# Reshaping a nanobody against a fungal SCP domain protein

The target was an SCP domain-containing protein from the Dothideomycetes fungi, and the sequence used may represent a single domain of it.

Target sequence: MATITITQEEFDALKANNDARAQKGLSQFYWDQDLARDAQNYANELASRNVLSHSSGTGQGENLFWGGGDRTLSEAVDAWLAEERDYHNEAIGEGNFMQYGHYTQCMWKSTVRMAVAKATASNGSTYIVGRYTPQGNWTGQRPY

Starting nanobody (VHH), numbered sequentially like the target: EVQLVESGGGLVQAGGSLRLSCVASGIDLDRYMNAWYRQPPGNERDWVATISGSRTLYADSVKGRFTVSRDNAKNTLYLQMNSLEPEDTATYYCWDLEGDIWGQGTLVTVSS

The site comprised the target loop segments S53–S56, I92–N96 and T139–G140, together with the helical residues F97 and M98. All structures and binding outcomes described here were computed, and none came from an assay.

In the starting model, the nanobody's CDR1 and CDR3 loops met target H54–S56 and the hydrophobic pair F97 and M98. CDR2 lay against target G93, T139 and G140, while framework residues Y37 and W47 covered target E94 and G95. Each variant was built from the incumbent, the best design up to that point, and compared with it.

## W95T

Binder W95, in CDR3, rested against target M98 and was replaced with threonine. This variant of the starting design was predicted to be a weaker binder and was set aside.

It could not be placed reliably on the target, so its contacts were unknown. A small, polar threonine probably could not supply the broad surface that tryptophan offered the methionine.

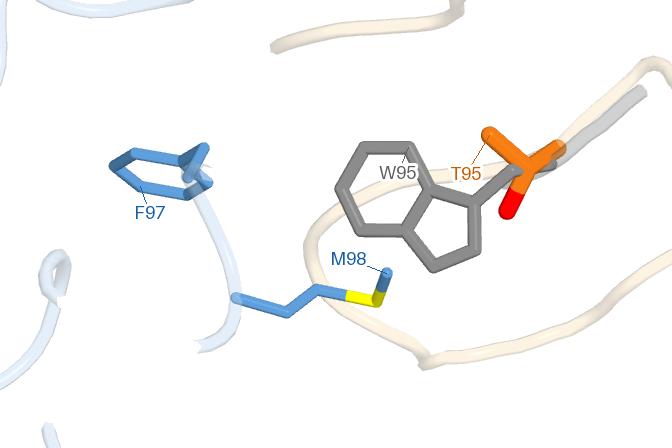
W95T beside target F97 and M98, with the old side chain in gray, the new one in orange and target residues in blue. Each close-up shows one of several predicted models, with close polar atoms joined by dashes; only those that persist from model to model count as bonds in the text.

## D28S/Y32W/R55V

In CDR1, binder D28 had no stable partner, while Y32 lay against target S56 and hydrogen-bonded to it and to the S55 backbone. In CDR2, R55 touched target T139 and bonded to its backbone. With all three replaced, predicted affinity was far higher, and the variant became the incumbent.

Binder W32 kept the bond to the target S55 backbone and leaned on target H54. Binder V55 still touched target T139, S28 remained unengaged, and the unchanged M33 now reached target I92. The larger aromatic ring may have suited the histidine, but this comparison could not divide the credit among the replacements.

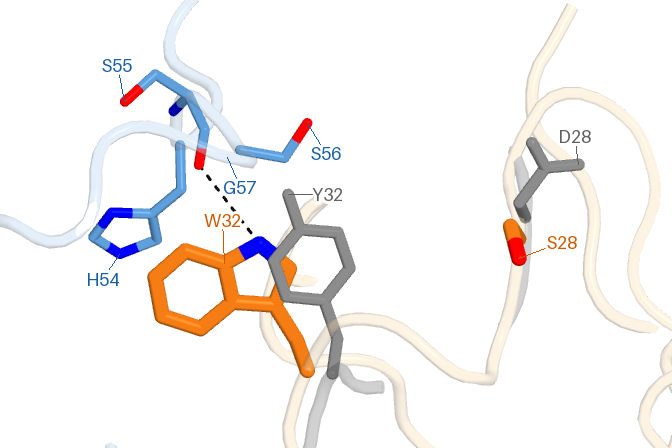
Y32W and D28S, shown with target H54, S55, S56 and G57.

## E98Q

Binder E98, in CDR3, sat against target H54, and their backbones were hydrogen-bonded. The glutamine form was predicted to perform better than the incumbent and was carried forward.

Q98 retained those contacts, bonded further to the target H54 backbone and to S56, and used its own backbone to bond to target S53. Binder Y37 and W102 gained contact with target M98, although W32 lost its bond to target S55 and W47 its packing against target G93. Glutamine is about the size of glutamate but can donate hydrogen bonds as well as accept them, which likely suited a loop presenting carbonyls and hydroxyls.

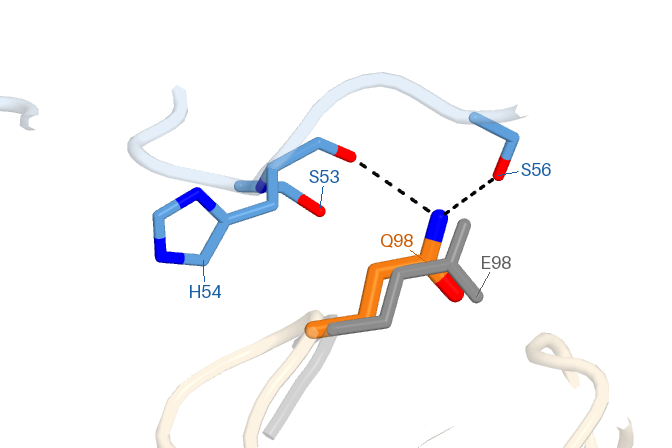
E98Q with target S53, H54 and S56.

## Q98F

Binder Q98, bonded to target S53, H54 and S56, was next replaced with phenylalanine. The variant was modelled as a far weaker binder than the incumbent, so glutamine stayed.

No trustworthy arrangement of the complex emerged. A phenyl ring is bulkier than an amide and lacks its hydrogen-bonding groups, and either difference could have disrupted this polar contact.

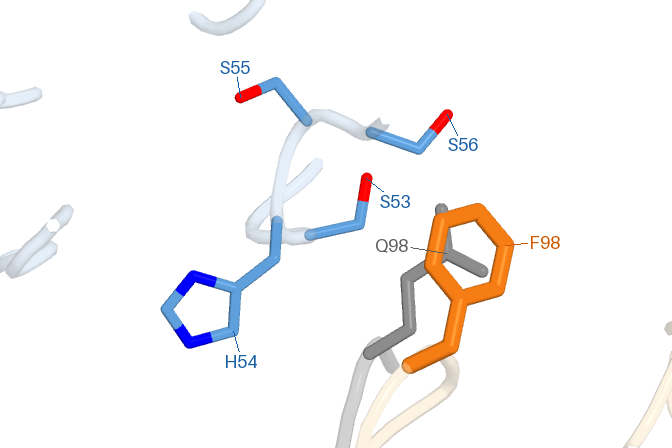
Q98F beside the target loop from S53 to S56.

## W95M

Methionine took the place of binder W95, the tryptophan against target M98. Computed affinity was far lower than the incumbent's, and the replacement was dropped.

M95 still touched target M98, as binder L97 and D100 now did, but Y37 no longer reached it. Binder L97 also lost target H54, and M33 lost target G93. Hydrophobic character alone was apparently insufficient, perhaps because the rigid indole also held its neighbours in position.

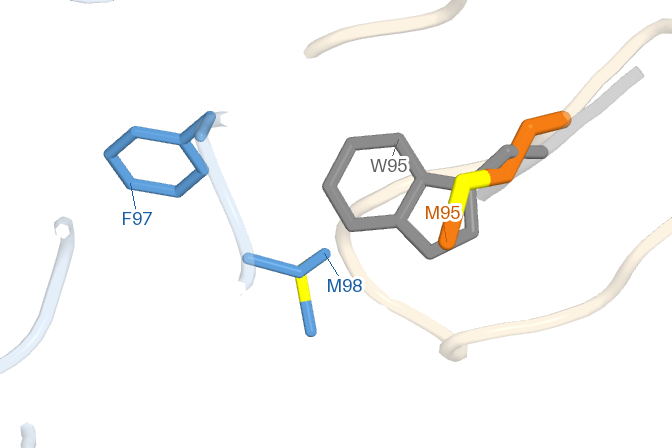
W95M with target F97 and M98.

## D100Q

Binder D100, in CDR3, only grazed target M98 and was changed to glutamine. This form was predicted to perform far worse than the incumbent and was discarded.

Q100 bonded to the target L52 backbone and lay against H54. Meanwhile, binder Q98 lost its backbone bond to target S53, and M33 lost target I92. The new contacts may have come at the expense of a better existing arrangement, which is why a replacement has to be judged across the whole interface.

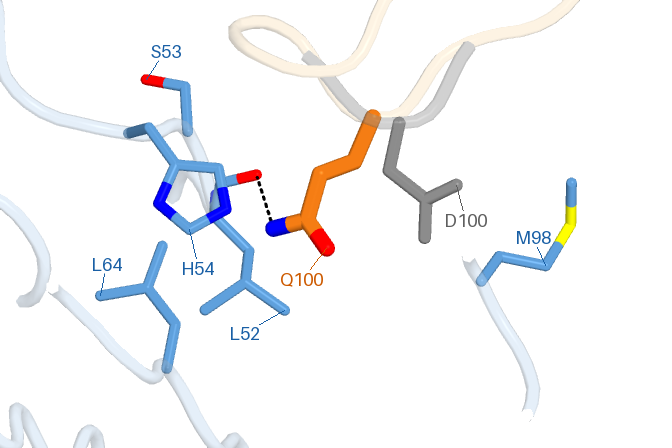
D100Q among target L52, S53, H54, L64 and M98.

## V55W

Binder V55, the CDR2 residue resting on target T139, was enlarged to tryptophan. The variant was expected to be a far weaker binder, and the incumbent stood.

W55 still met target T139, and the only contact lost was between binder M33 and target I92. The large ring may have shifted the nanobody, though so modest a change did not fully explain the drop.

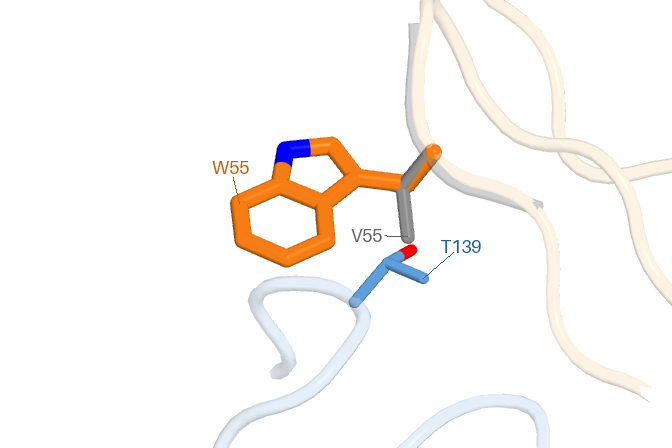
V55W next to target T139.

## G99Q

Binder G99, in CDR3, made only glancing contact with target L52 and S53. With glutamine there, predicted affinity was similar to the incumbent's, and glycine was retained.

Q99 formed a hydrogen bond to target S53, but binder M33 lost target I92, and Y37 and W102 lost target M98. The polar gain and the hydrophobic losses plausibly cancelled.

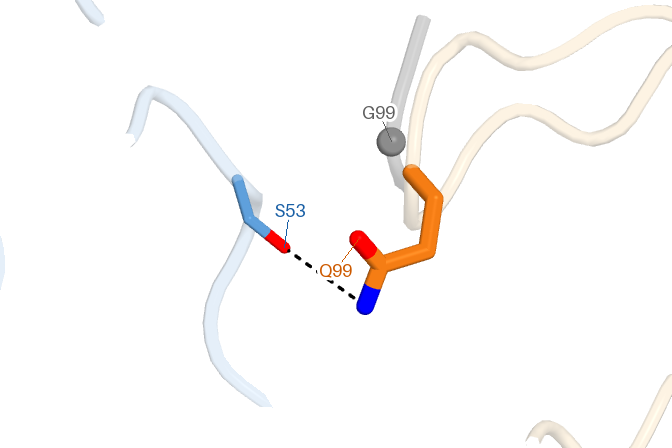
G99Q next to target S53.

## M33Y

Binder M33, in CDR1, nestled against target I92, G93 and F97 and was replaced with tyrosine. In the prediction, this form fared far worse than the incumbent, and it was not kept.

The complex had no dependable structure to inspect. A rigid ring with a polar tip may have fitted poorly where a flexible, nonpolar chain had lain.

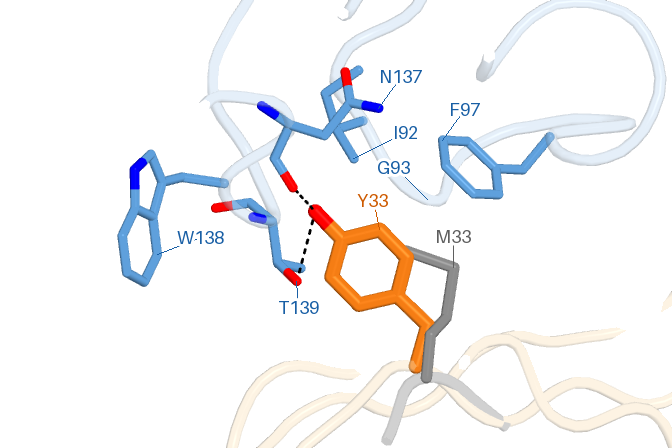
M33Y with target I92, G93, F97 and N137–T139.

## M33T

The same binder methionine, with its contacts to target I92, G93 and F97, was changed to threonine. This variant was predicted to be a far weaker binder, leaving the incumbent in place.

Again, the binding geometry was uncertain. Threonine was probably too short and polar to span the patch. Taken with the tyrosine result, this suggested a need for both reach and flexibility.

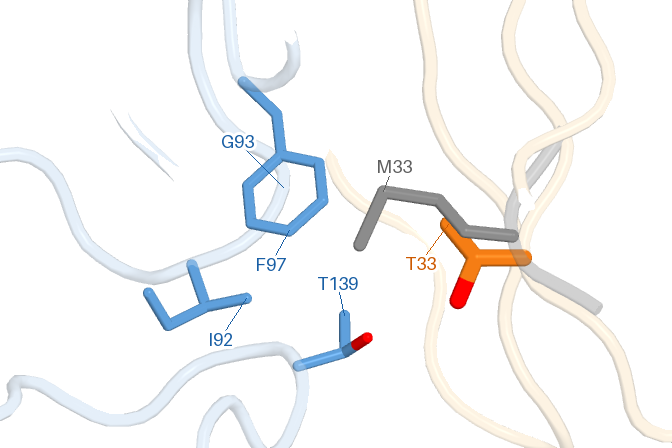
M33T with target I92, G93, F97 and T139.

## D100P

Proline replaced binder D100, which lay at the fringe of target M98. Modelled affinity was lower than the incumbent's, so aspartate remained.

P100 settled against target M98, and binder W47 regained its packing with target G93. However, binder Y37 lost target M98, and Q98 lost its packing with target H54 and a bond to that residue's backbone. Proline restricts backbone geometry and may have bent CDR3 away from its preferred shape.

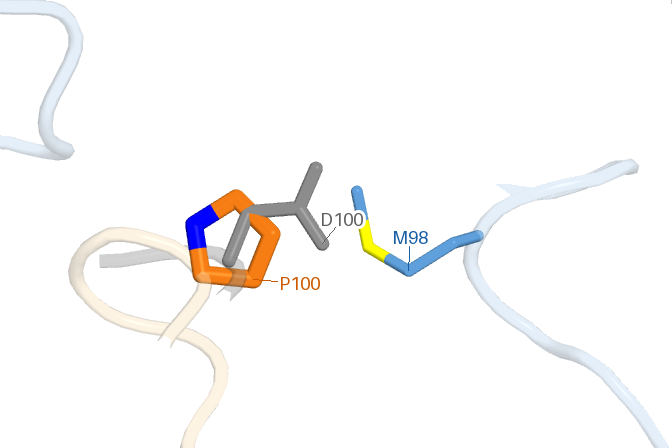
D100P beside target M98.

## W95P

Binder W95, which covered part of target M98, was changed to proline. This form was predicted to perform far worse than the incumbent and was rejected.

P95 had no lasting contact with the target. Binder L97 picked up target M98 while Y37 lost it, and W32 no longer lay against target S55 and S56. Removing the indole likely cost support, as with threonine and methionine, and proline may also have distorted the base of CDR3.

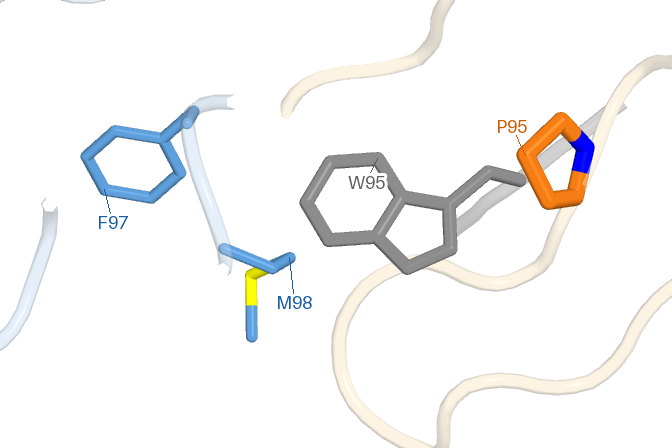
W95P with target F97 and M98.

## R31G

Binder R31, in CDR1, had no persistent target contact and was reduced to glycine. The variant was predicted to be a stronger binder and became the incumbent.

G31 did not engage the target either, and the other contacts were unchanged, so they offered no explanation. Glycine might have eased the backbone beside binder W32 and M33, but that remained conjecture.

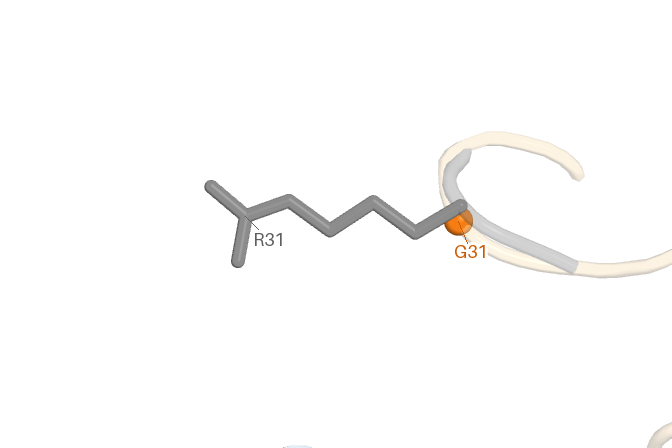
R31G, with no target residue near enough to be drawn.

## D100M

In the new incumbent, binder D100 still only brushed target M98. With methionine there, computed affinity was lower, and the replacement was not adopted.

M100 lay against target L52 and H54, and binder Y37, W47 and W95 added contacts with target N96, G93 and F97, respectively. Yet binder Q98 lost its backbone bond to target S53. Glutamine, proline and methionine at position 100 had each disturbed Q98, suggesting that its hold on the loop mattered more than the added packing.

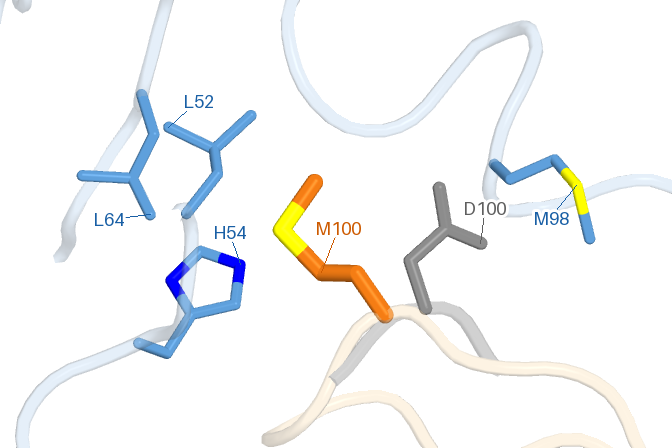
D100M among target L52, H54, L64 and M98.

## W32Y

Binder W32, spread across target H54, S55 and S56, was returned to the original tyrosine. This form was modelled as performing far worse than the incumbent, so tryptophan stayed.

Y32 touched and hydrogen-bonded to target S56 alone. Binder Q98 lost its own bond to that serine, and Y37 lost target M98. The wider indole probably covered the loop better while leaving the serine available to Q98. This reversal isolated position 32, supporting W32 as a contributor to the earlier combined gain.

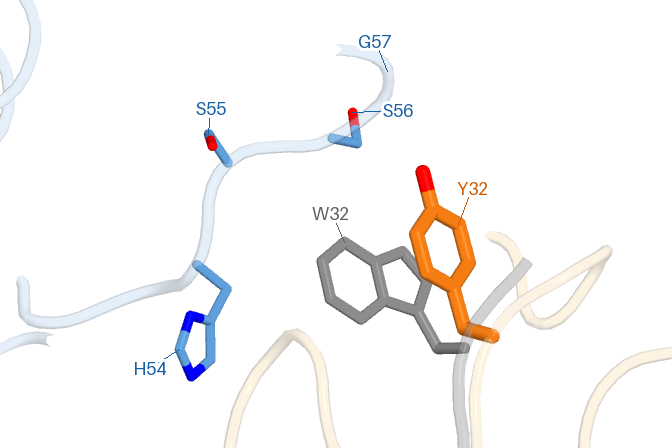
W32Y with target H54, S55, S56 and G57.

## V55Y/Q98F/G99D

These replacements altered binder V55 on target T139, binder Q98 along target S53, H54 and S56, and binder G99 at the edge of target S53. The variant was predicted to be a far weaker binder, and the incumbent was kept.

No reliable complex was obtained. Q98F had been very damaging alone and could have accounted for the result, so the effects of V55Y and G99D remained unknown.

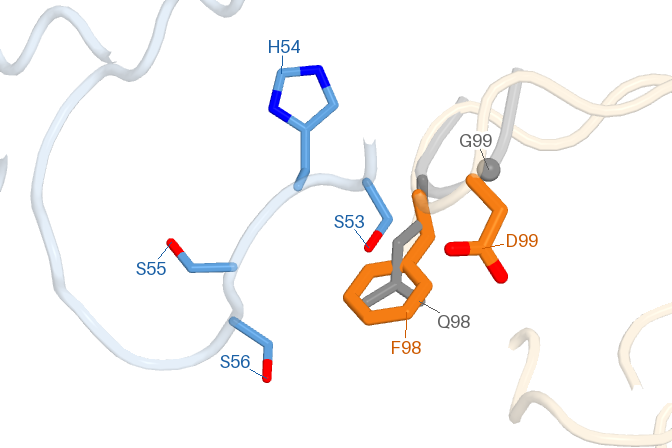
Q98F and G99D beside the target loop from S53 to S56.

## The final design: D28S/R31G/Y32W/R55V/E98Q

The best design overall was the incumbent established by R31G. It was predicted to bind far better than the starting nanobody, and its interface was modelled with confidence.

Final sequence: EVQLVESGGGLVQAGGSLRLSCVASGISLDGWMNAWYRQPPGNERDWVATISGSVTLYADSVKGRFTVSRDNAKNTLYLQMNSLEPEDTATYYCWDLQGDIWGQGTLVTVSS

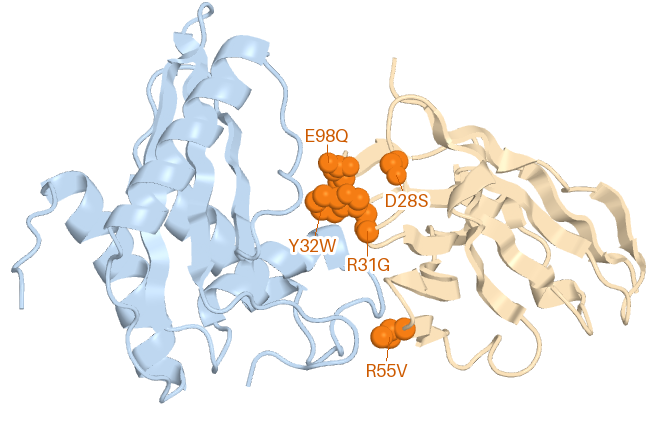
The whole final complex, with the target in pale blue, the binder in pale orange and side chains that differ from the start as orange spheres.

## What this target wanted from a binder

Along the target's S53–S56 loop, the predictions favored a broad aromatic ring at binder position 32 and a neutral hydrogen-bonding amide at 98. Tryptophan outperformed tyrosine at the former, and glutamine outperformed glutamate and phenylalanine at the latter.

Around target I92, F97 and M98, they favored particular hydrophobic shapes: a flexible methionine at binder position 33 and a tryptophan at 95, supported by Y37, L97 and W102. Binder Y37, W47 and T50 also hydrogen-bonded to the target backbone at G93 or G95, and binder S52 to target T139, though these positions were never varied. Beside T139, a compact valine at binder position 55 was preferred to tryptophan. Away from direct contact, glycine was preferred to arginine at 31, while the contribution of S28 was never isolated.

The predictions argued against shrinking binder W95, putting tyrosine or threonine at 33, or exchanging D100 for glutamine, proline or methionine. New contacts from binder positions 99 and 100 brought no predicted gain, and each came with losses elsewhere in the interface.